# Reading a nanobody interface, swap by swap

The target is a DUF1801 domain-containing protein from Burkholderiales: MPATYAAIKRAVIDVVDDFASKDDVVDNYKPSGGKLYDAKTKLITLYINDPVLAMMPIRFNKALRKVAGSGWKNVGSLDLMKKKTIGDLIKLACSAAKVTVSAGEPT

The starting binder is a 113-residue nanobody: QVQLQESGGGLVQPGGSLRLSCAASGTIIRRRLMGWYRQAPGKERELVASITRSGITYYAESVEGRFTISRDNVKNTLYLQMNSLKPEDTAMYYCRDIHRGSWGQGTQVTVSS

The two are predicted to dock like this:
């Protein structure tokens, strides 16, 4: 079954949530308290900087391989570092899964 | 502001065990990506172990199976249980709040016969 943008987006957001800080600032991202994570969300507002991104490959690849299947190309620390938004990560994951992003699918 | 205080280092014979502690204030350990790093003389500081907010752990290959990272969310304290210690584990060990970029002062571990 081919991977979909929606499945990739969900997997990326789950990984981001696991690596995000949950201090007082992060409370603004609770579903009941307001803003949901989306492609425009800046990783730095979740305290996900280059050192955090460099540590994500194992979890990122594991999560994305589940939804993309055998065609998934593992990403490394250098691929993840310097990313600024959740959308940047979705775009990277779609590229690694060979999923074309359609008009109206935010990245 | 984040303050991290390491303790539990010392001199131990090969094959021995130590438990390092990192008491934290100004951060909530269960809400962070936390790590233990070490720096041997003349070497770069290296990640030894980390634990995510959800409790998923990572270990450097050189310590996997011998070291265990854990935390006590009530005491807001991070731990590193080090078993089967080897001379190559000799280093200054640092606790880190990776999100904030904060470091503790370090605690020395020396493994020598």

Residues are numbered sequentially along each chain, with no antibody numbering scheme. All structures and outcomes here come from models, and none has been checked by experiment.

The site has two neighbouring parts. One is a largely polar stretch running from helical D17, D18 and F19 into a loop at A20 to D23, with Y47 and N49 nearby. The other is a helical surface carrying hydrophobic P51, V52, M55 and I58, followed by R59 and K62. The nanobody meets them with its three binding loops, CDR1 to CDR3, and framework residue L47.

Each design is made from the best one so far, the incumbent, and compared with it. Swaps always refer to the binder.

## 1. H99→N

With H99→N, would the binder hold the target more firmly?

Prediction: Yes, more firmly.

In CDR3, H99 hydrogen-bonds to the target's F19 backbone and rests against S21 and Y47. Asparagine keeps all this and also bonds to the Y47 backbone. Its compact amide can both donate and accept hydrogen bonds, which probably suits these exposed backbone groups. Although binder R32 loses its salt bridge to target D23, this design becomes the incumbent.

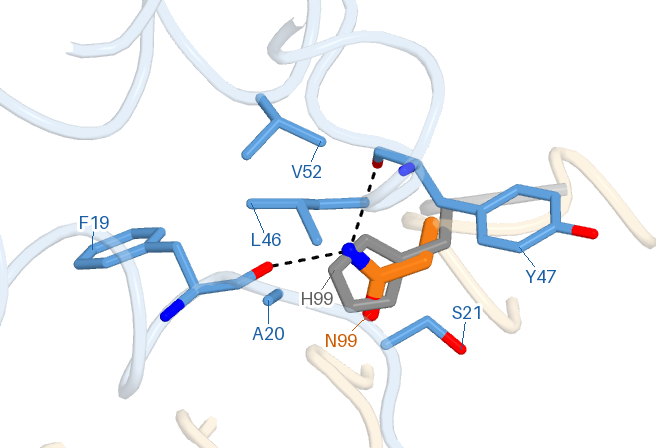
H99→N beside target F19, S21 and Y47, with the old side chain in gray, the new one in orange and target residues in blue. The close-ups each come from a single predicted structure, whose polar contacts are dashed; some don't hold up in repeat predictions, and the text doesn't count them.

## 2. R100→S

How does R100→S affect the bound state?

Prediction: The bound state is destabilised.

R100, next along CDR3, lies against the target's Y47, while serine makes no lasting contact. In CDR1, R31 also loses its packing on target D23, and R32 its bond to the K22 backbone. Arginine's reach seems useful here, so R100 stays.

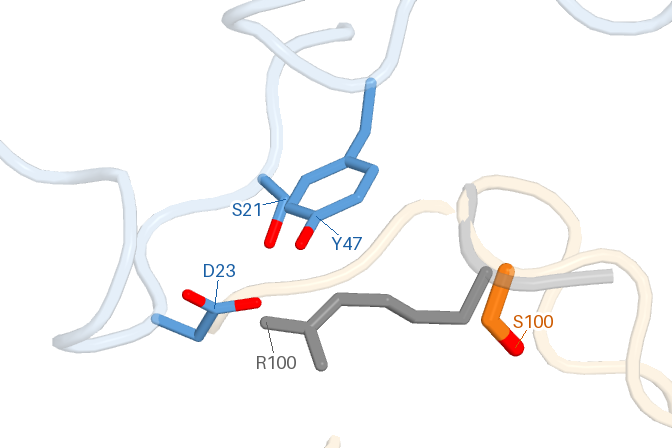
R100→S with target S21, D23 and Y47.

## 3. R31→S

Could R31→S cost the binder some of its grip?

Prediction: No, the grip stays about the same.

R31 in CDR1 packs along target K22 to D24, with a backbone hydrogen bond to K22 and a salt bridge to D24. Serine only grazes the loop. The lost contacts don't explain the even result, though exposed salt bridges often contribute little. The incumbent keeps R31.

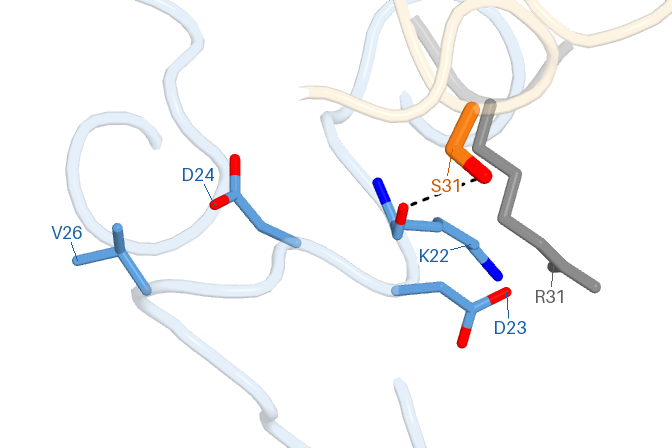
R31→S beside target K22, D23 and D24.

## 4. I28→L and S54→D

What do I28→L and S54→D together do to binding strength?

Prediction: Binding strength falls sharply.

I28 in CDR1 only brushes target D24, and leucine finds no regular partner. In CDR2, S54 hydrogen-bonds to target D18 through both side chain and backbone. Aspartate keeps the backbone bond but brings negative charge close to D17 and D18. Repulsion is the likelier culprit, though the swaps are not tested apart. Neither is kept.

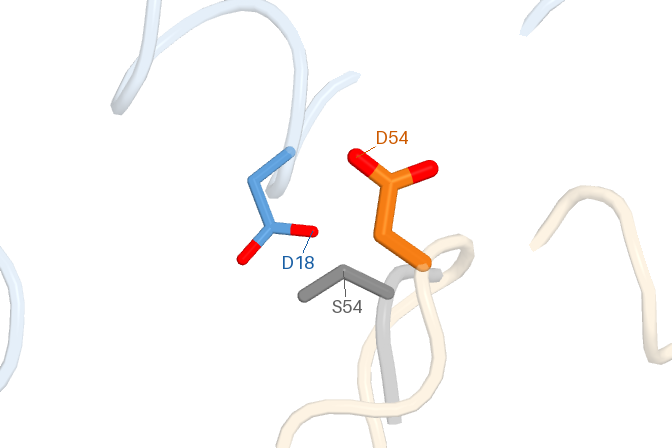
S54→D beside target D18.

## 5. L33→R

Is L33→R worth synthesizing if the goal is tighter binding?

Prediction: No, it probably binds far worse.

L33 in CDR1 sits on a hydrophobic patch formed by target F19, V52 and M55. With arginine, the model finds no convincing way to dock the binder. A long, charged side chain is presumably hard to bury there.

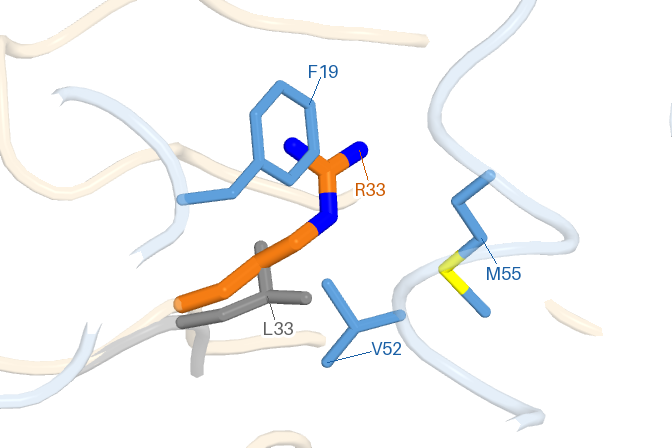
L33→R with target F19, V52 and M55.

## 6. L33→G

Would L33→G give the binder a firmer hold?

Prediction: No, a far weaker one.

Glycine adds no charge, but it removes the side chain that covers target F19, V52 and M55, and it makes the backbone more flexible. Again no reliable pose emerges, suggesting that the patch needs some hydrophobic bulk against it.

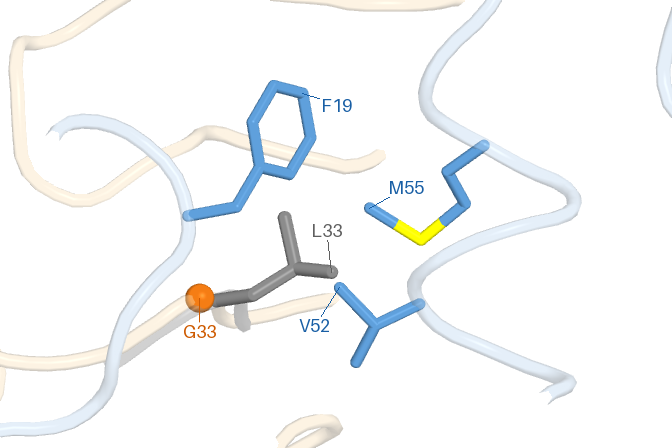
L33→G with target F19, V52 and M55.

## 7. N99→L

What happens to the bound state with N99→L?

Prediction: It is strongly destabilised.

Leucine is close to asparagine in size, but its side chain cannot hydrogen-bond to the target's F19 and Y47 backbone. The modelled placement becomes uncertain. Filling the space is apparently not enough, and N99 remains.

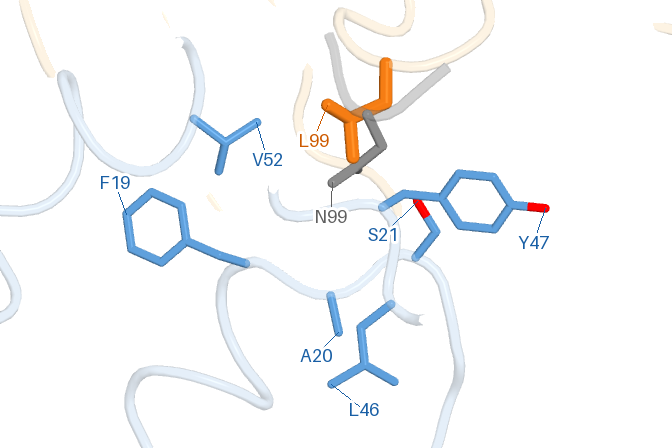
N99→L near target F19, S21 and Y47.

## 8. L33→K

Might L33→K weaken the binder's grip?

Prediction: Yes, the grip loosens greatly.

Lysine offers a hydrocarbon stem, but it ends in a charge that target F19, V52 and M55 cannot neutralise. As with arginine, there is no trustworthy pose, which fits a preference for nonpolar side chains. L33 stays in the incumbent.

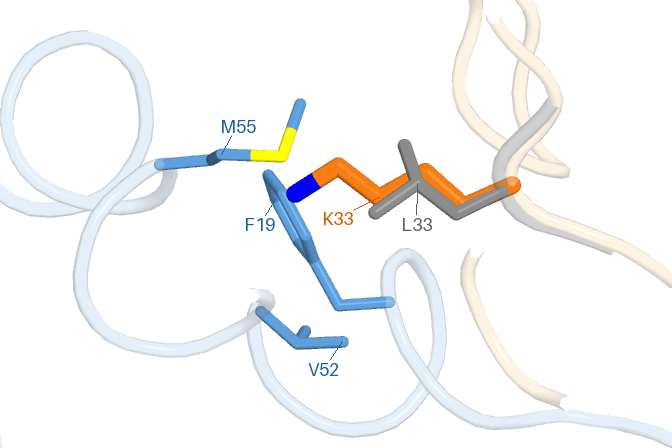
L33→K laid onto the earlier design's pose, with target F19, V52 and M55.

## 9. T52→D

How does binding strength respond to T52→D?

Prediction: It drops steeply.

T52 in CDR2 hydrogen-bonds to target D18 and nestles against D18 and F19. The aspartate variant cannot be placed with confidence. Replacing a hydroxyl donor with a negative charge beside D18 plausibly turns attraction into repulsion, and the swap is dropped.

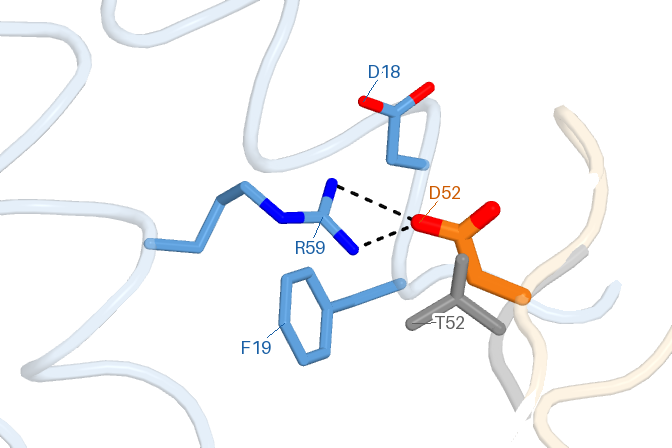
T52→D with target D18, F19 and R59.

## 10. L33→V and I56→F

For tighter binding, is a variant with L33→V and I56→F worth making?

Prediction: Yes, likely worth it.

V33 still covers target F19 and M55, though it gives up leucine's contact with V52. In CDR2, I56 touches only R59, whereas phenylalanine spans I58 and R59. A broad ring may suit both the hydrophobic I58 and the arginine's long side chain. The credit belongs to the pair, and both swaps enter the new incumbent.

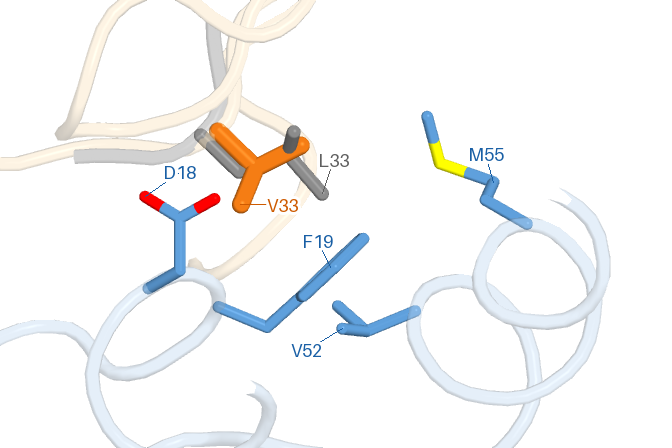
L33→V with target F19, V52 and M55.

## 11. F56→L

Would the binder hold on more firmly with F56→L?

Prediction: No, less firmly.

Leucine keeps the contact with target R59 but no longer reaches I58. This single swap suggests that the ring's size or flat shape adds something beyond being hydrophobic. F56 is retained.

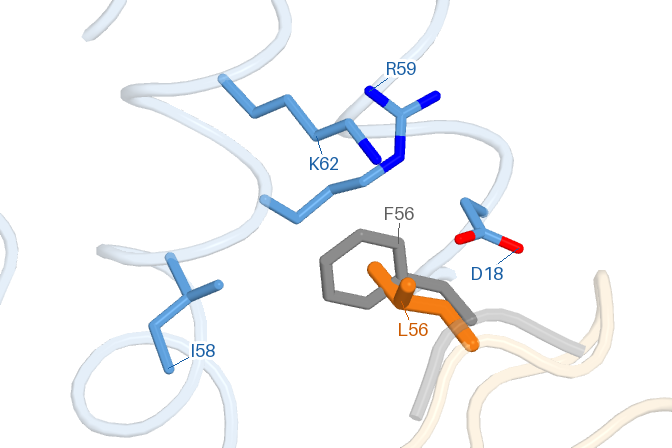
F56→L beside target I58 and R59.

## 12. N99→Q

What is the impact of N99→Q on the bound state?

Prediction: The bound state is greatly destabilised.

Glutamine carries the same amide one carbon further out. It still bonds to the target's F19 backbone and touches S21, and its own backbone gains a bond to N49. However, both the bond and the packing with Y47 disappear. The amide's exact position seems to matter, so N99 stays.

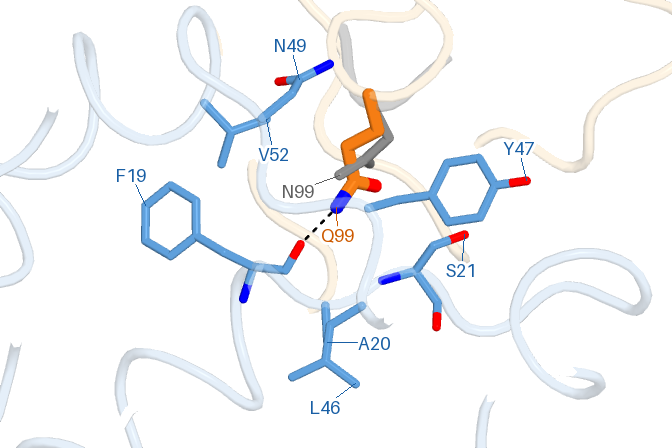
N99→Q among target F19, S21, Y47 and N49.

## 13. R31→L and T52→S

Could R31→L with T52→S cost some grip?

Prediction: Yes, the grip loosens.

In this incumbent, R31 only skims target A20 to D23. Leucine packs on K22 and D23 and makes a backbone bond with K22. S52 keeps threonine's hydrogen bond to target D18 and its contact with F19, but stops packing on D18. The missing methyl group may matter, or leucine may be ill suited to a charged loop. The pair cannot tell us which, and both are discarded.

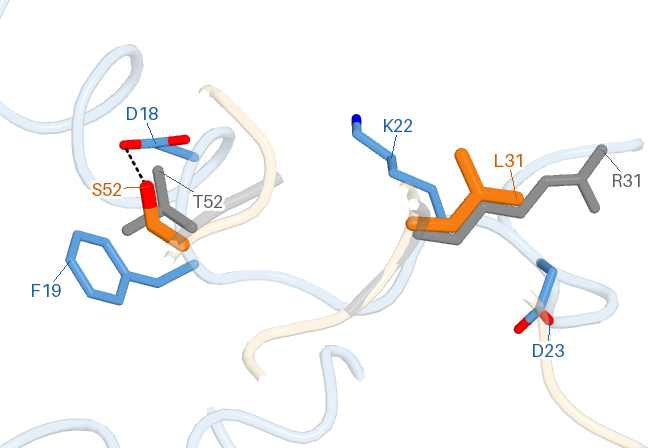
R31→L and T52→S with target D18, F19, K22 and D23.

## 14. S50→D and F56→D

What do S50→D and F56→D mean for binding strength?

Prediction: Binding strength decreases.

S50 in CDR2 hardly meets target M55, while aspartate packs against it. Both new aspartates form salt bridges with target R59, and D56 adds a backbone hydrogen bond to it. Binder T52 also comes to rest on R59. But the ring's packing on I58 and R59 goes, as does framework L47's contact with M55. The charge pairs apparently fail to repay that loss, and the incumbent stands.

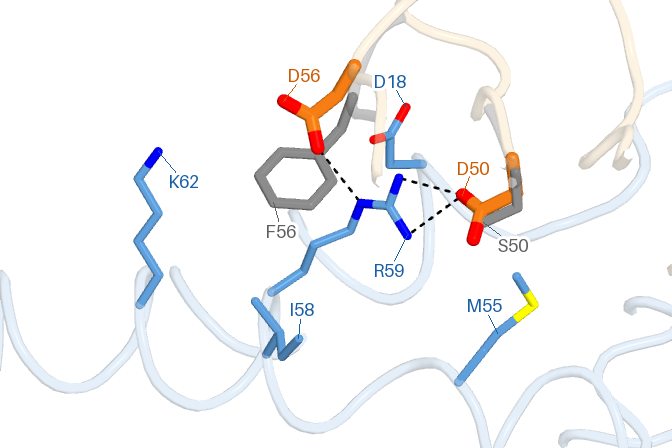
S50→D and F56→D near target M55, I58 and R59.

## 15. N99→K

Is N99→K worth synthesizing for a tighter binder?

Prediction: No, it is likely to bind much worse.

Lysine is longer than asparagine, charged, and able only to donate hydrogen bonds. No dependable pose results. It probably cannot reproduce the amide's close fit to the target's F19 and Y47 backbone.

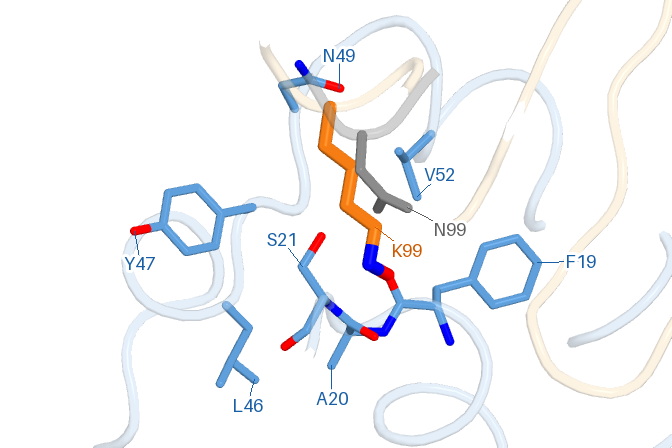
N99→K near target F19, S21 and Y47.

## 16. F56→I and N99→S

With F56→I and N99→S, would the hold be firmer?

Prediction: No, it would be far less firm.

I56 leaves target I58 and R59 and touches D18 instead. S99 bonds to S21 and, through its backbone, to N49, but loses the F19 and Y47 bonds. Nearby contacts rearrange too: binder T52 trades its packing and side-chain bond with D18 for a bond to that residue's backbone, and R31 replaces R32 as a partner for S21. Either swap could be responsible, and neither is kept.

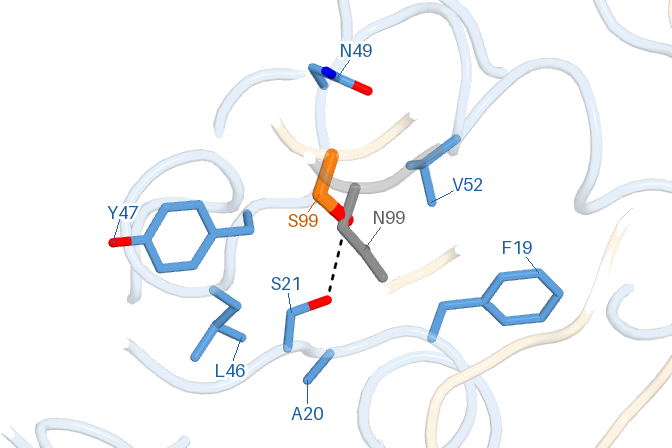
N99→S among target F19, S21, Y47 and N49.

## 17. R53→K

How does R53→K change the bound state?

Prediction: The bound state is stabilised.

R53 in CDR2 forms a salt bridge with target D17 and bonds to the D17 and D18 backbone, but its charge sits close to K22. Lysine gives up the salt bridge and is no longer in that like-charge contact. It keeps the backbone bonds and reaches the backbone of A20 and K22 as well. Its compact tip probably fits better among the carbonyl oxygens where the helix ends. Binder N99 stops packing on target Y47, yet this design becomes the incumbent.

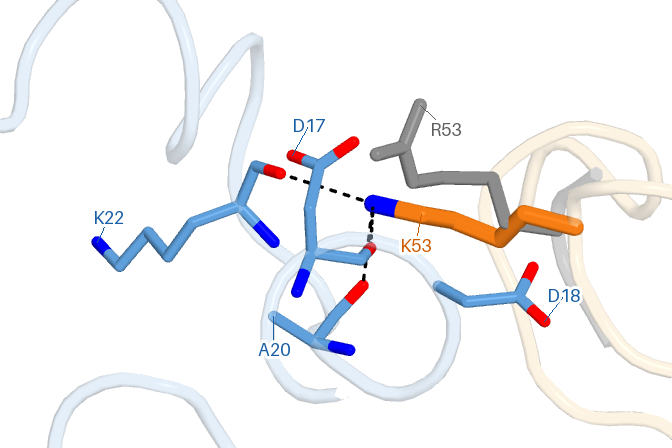
R53→K with target D17, D18, A20 and K22.

## What this target wants

The best design overall carries L33→V, R53→K, I56→F and H99→N: QVQLQESGGGLVQPGGSLRLSCAASGTIIRRRVMGWYRQAPGKERELVASITKSGFTYYAESVEGRFTISRDNVKNTLYLQMNSLKPEDTAMYYCRDINRGSWGQGTQVTVSS

It is predicted to bind far better than the starting nanobody, with moderate confidence in the modelled interface.

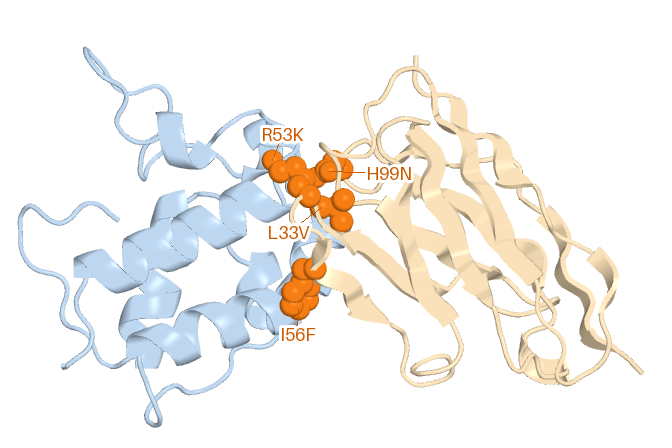
The whole final complex, with the target in pale blue, the binder in pale orange and side chains that differ from the start as orange spheres.

The predictions favor well-fitted hydrogen bonds to the target's backbone. Asparagine at binder position 99 reaches F19 and Y47, and lysine at 53 reaches D17, A20 and K22. Position 99 looks especially selective, since leucine, lysine and even glutamine all fare much worse.

They also favor hydrophobic cover: valine or leucine at binder position 33 over target F19 and M55, and phenylalanine at 56 across I58 and R59. Binder L47, Y58 and I98 complete that surface, though none is varied here. Target D18 appears best served by the neutral hydroxyls of T52 and S54. Arginine is preferred to serine at 100, against target Y47, while position 31 tolerates serine.

The models argue against glycine or positive charge at 33, acidic side chains facing D17 and D18, and trading hydrophobic packing for salt bridges to R59.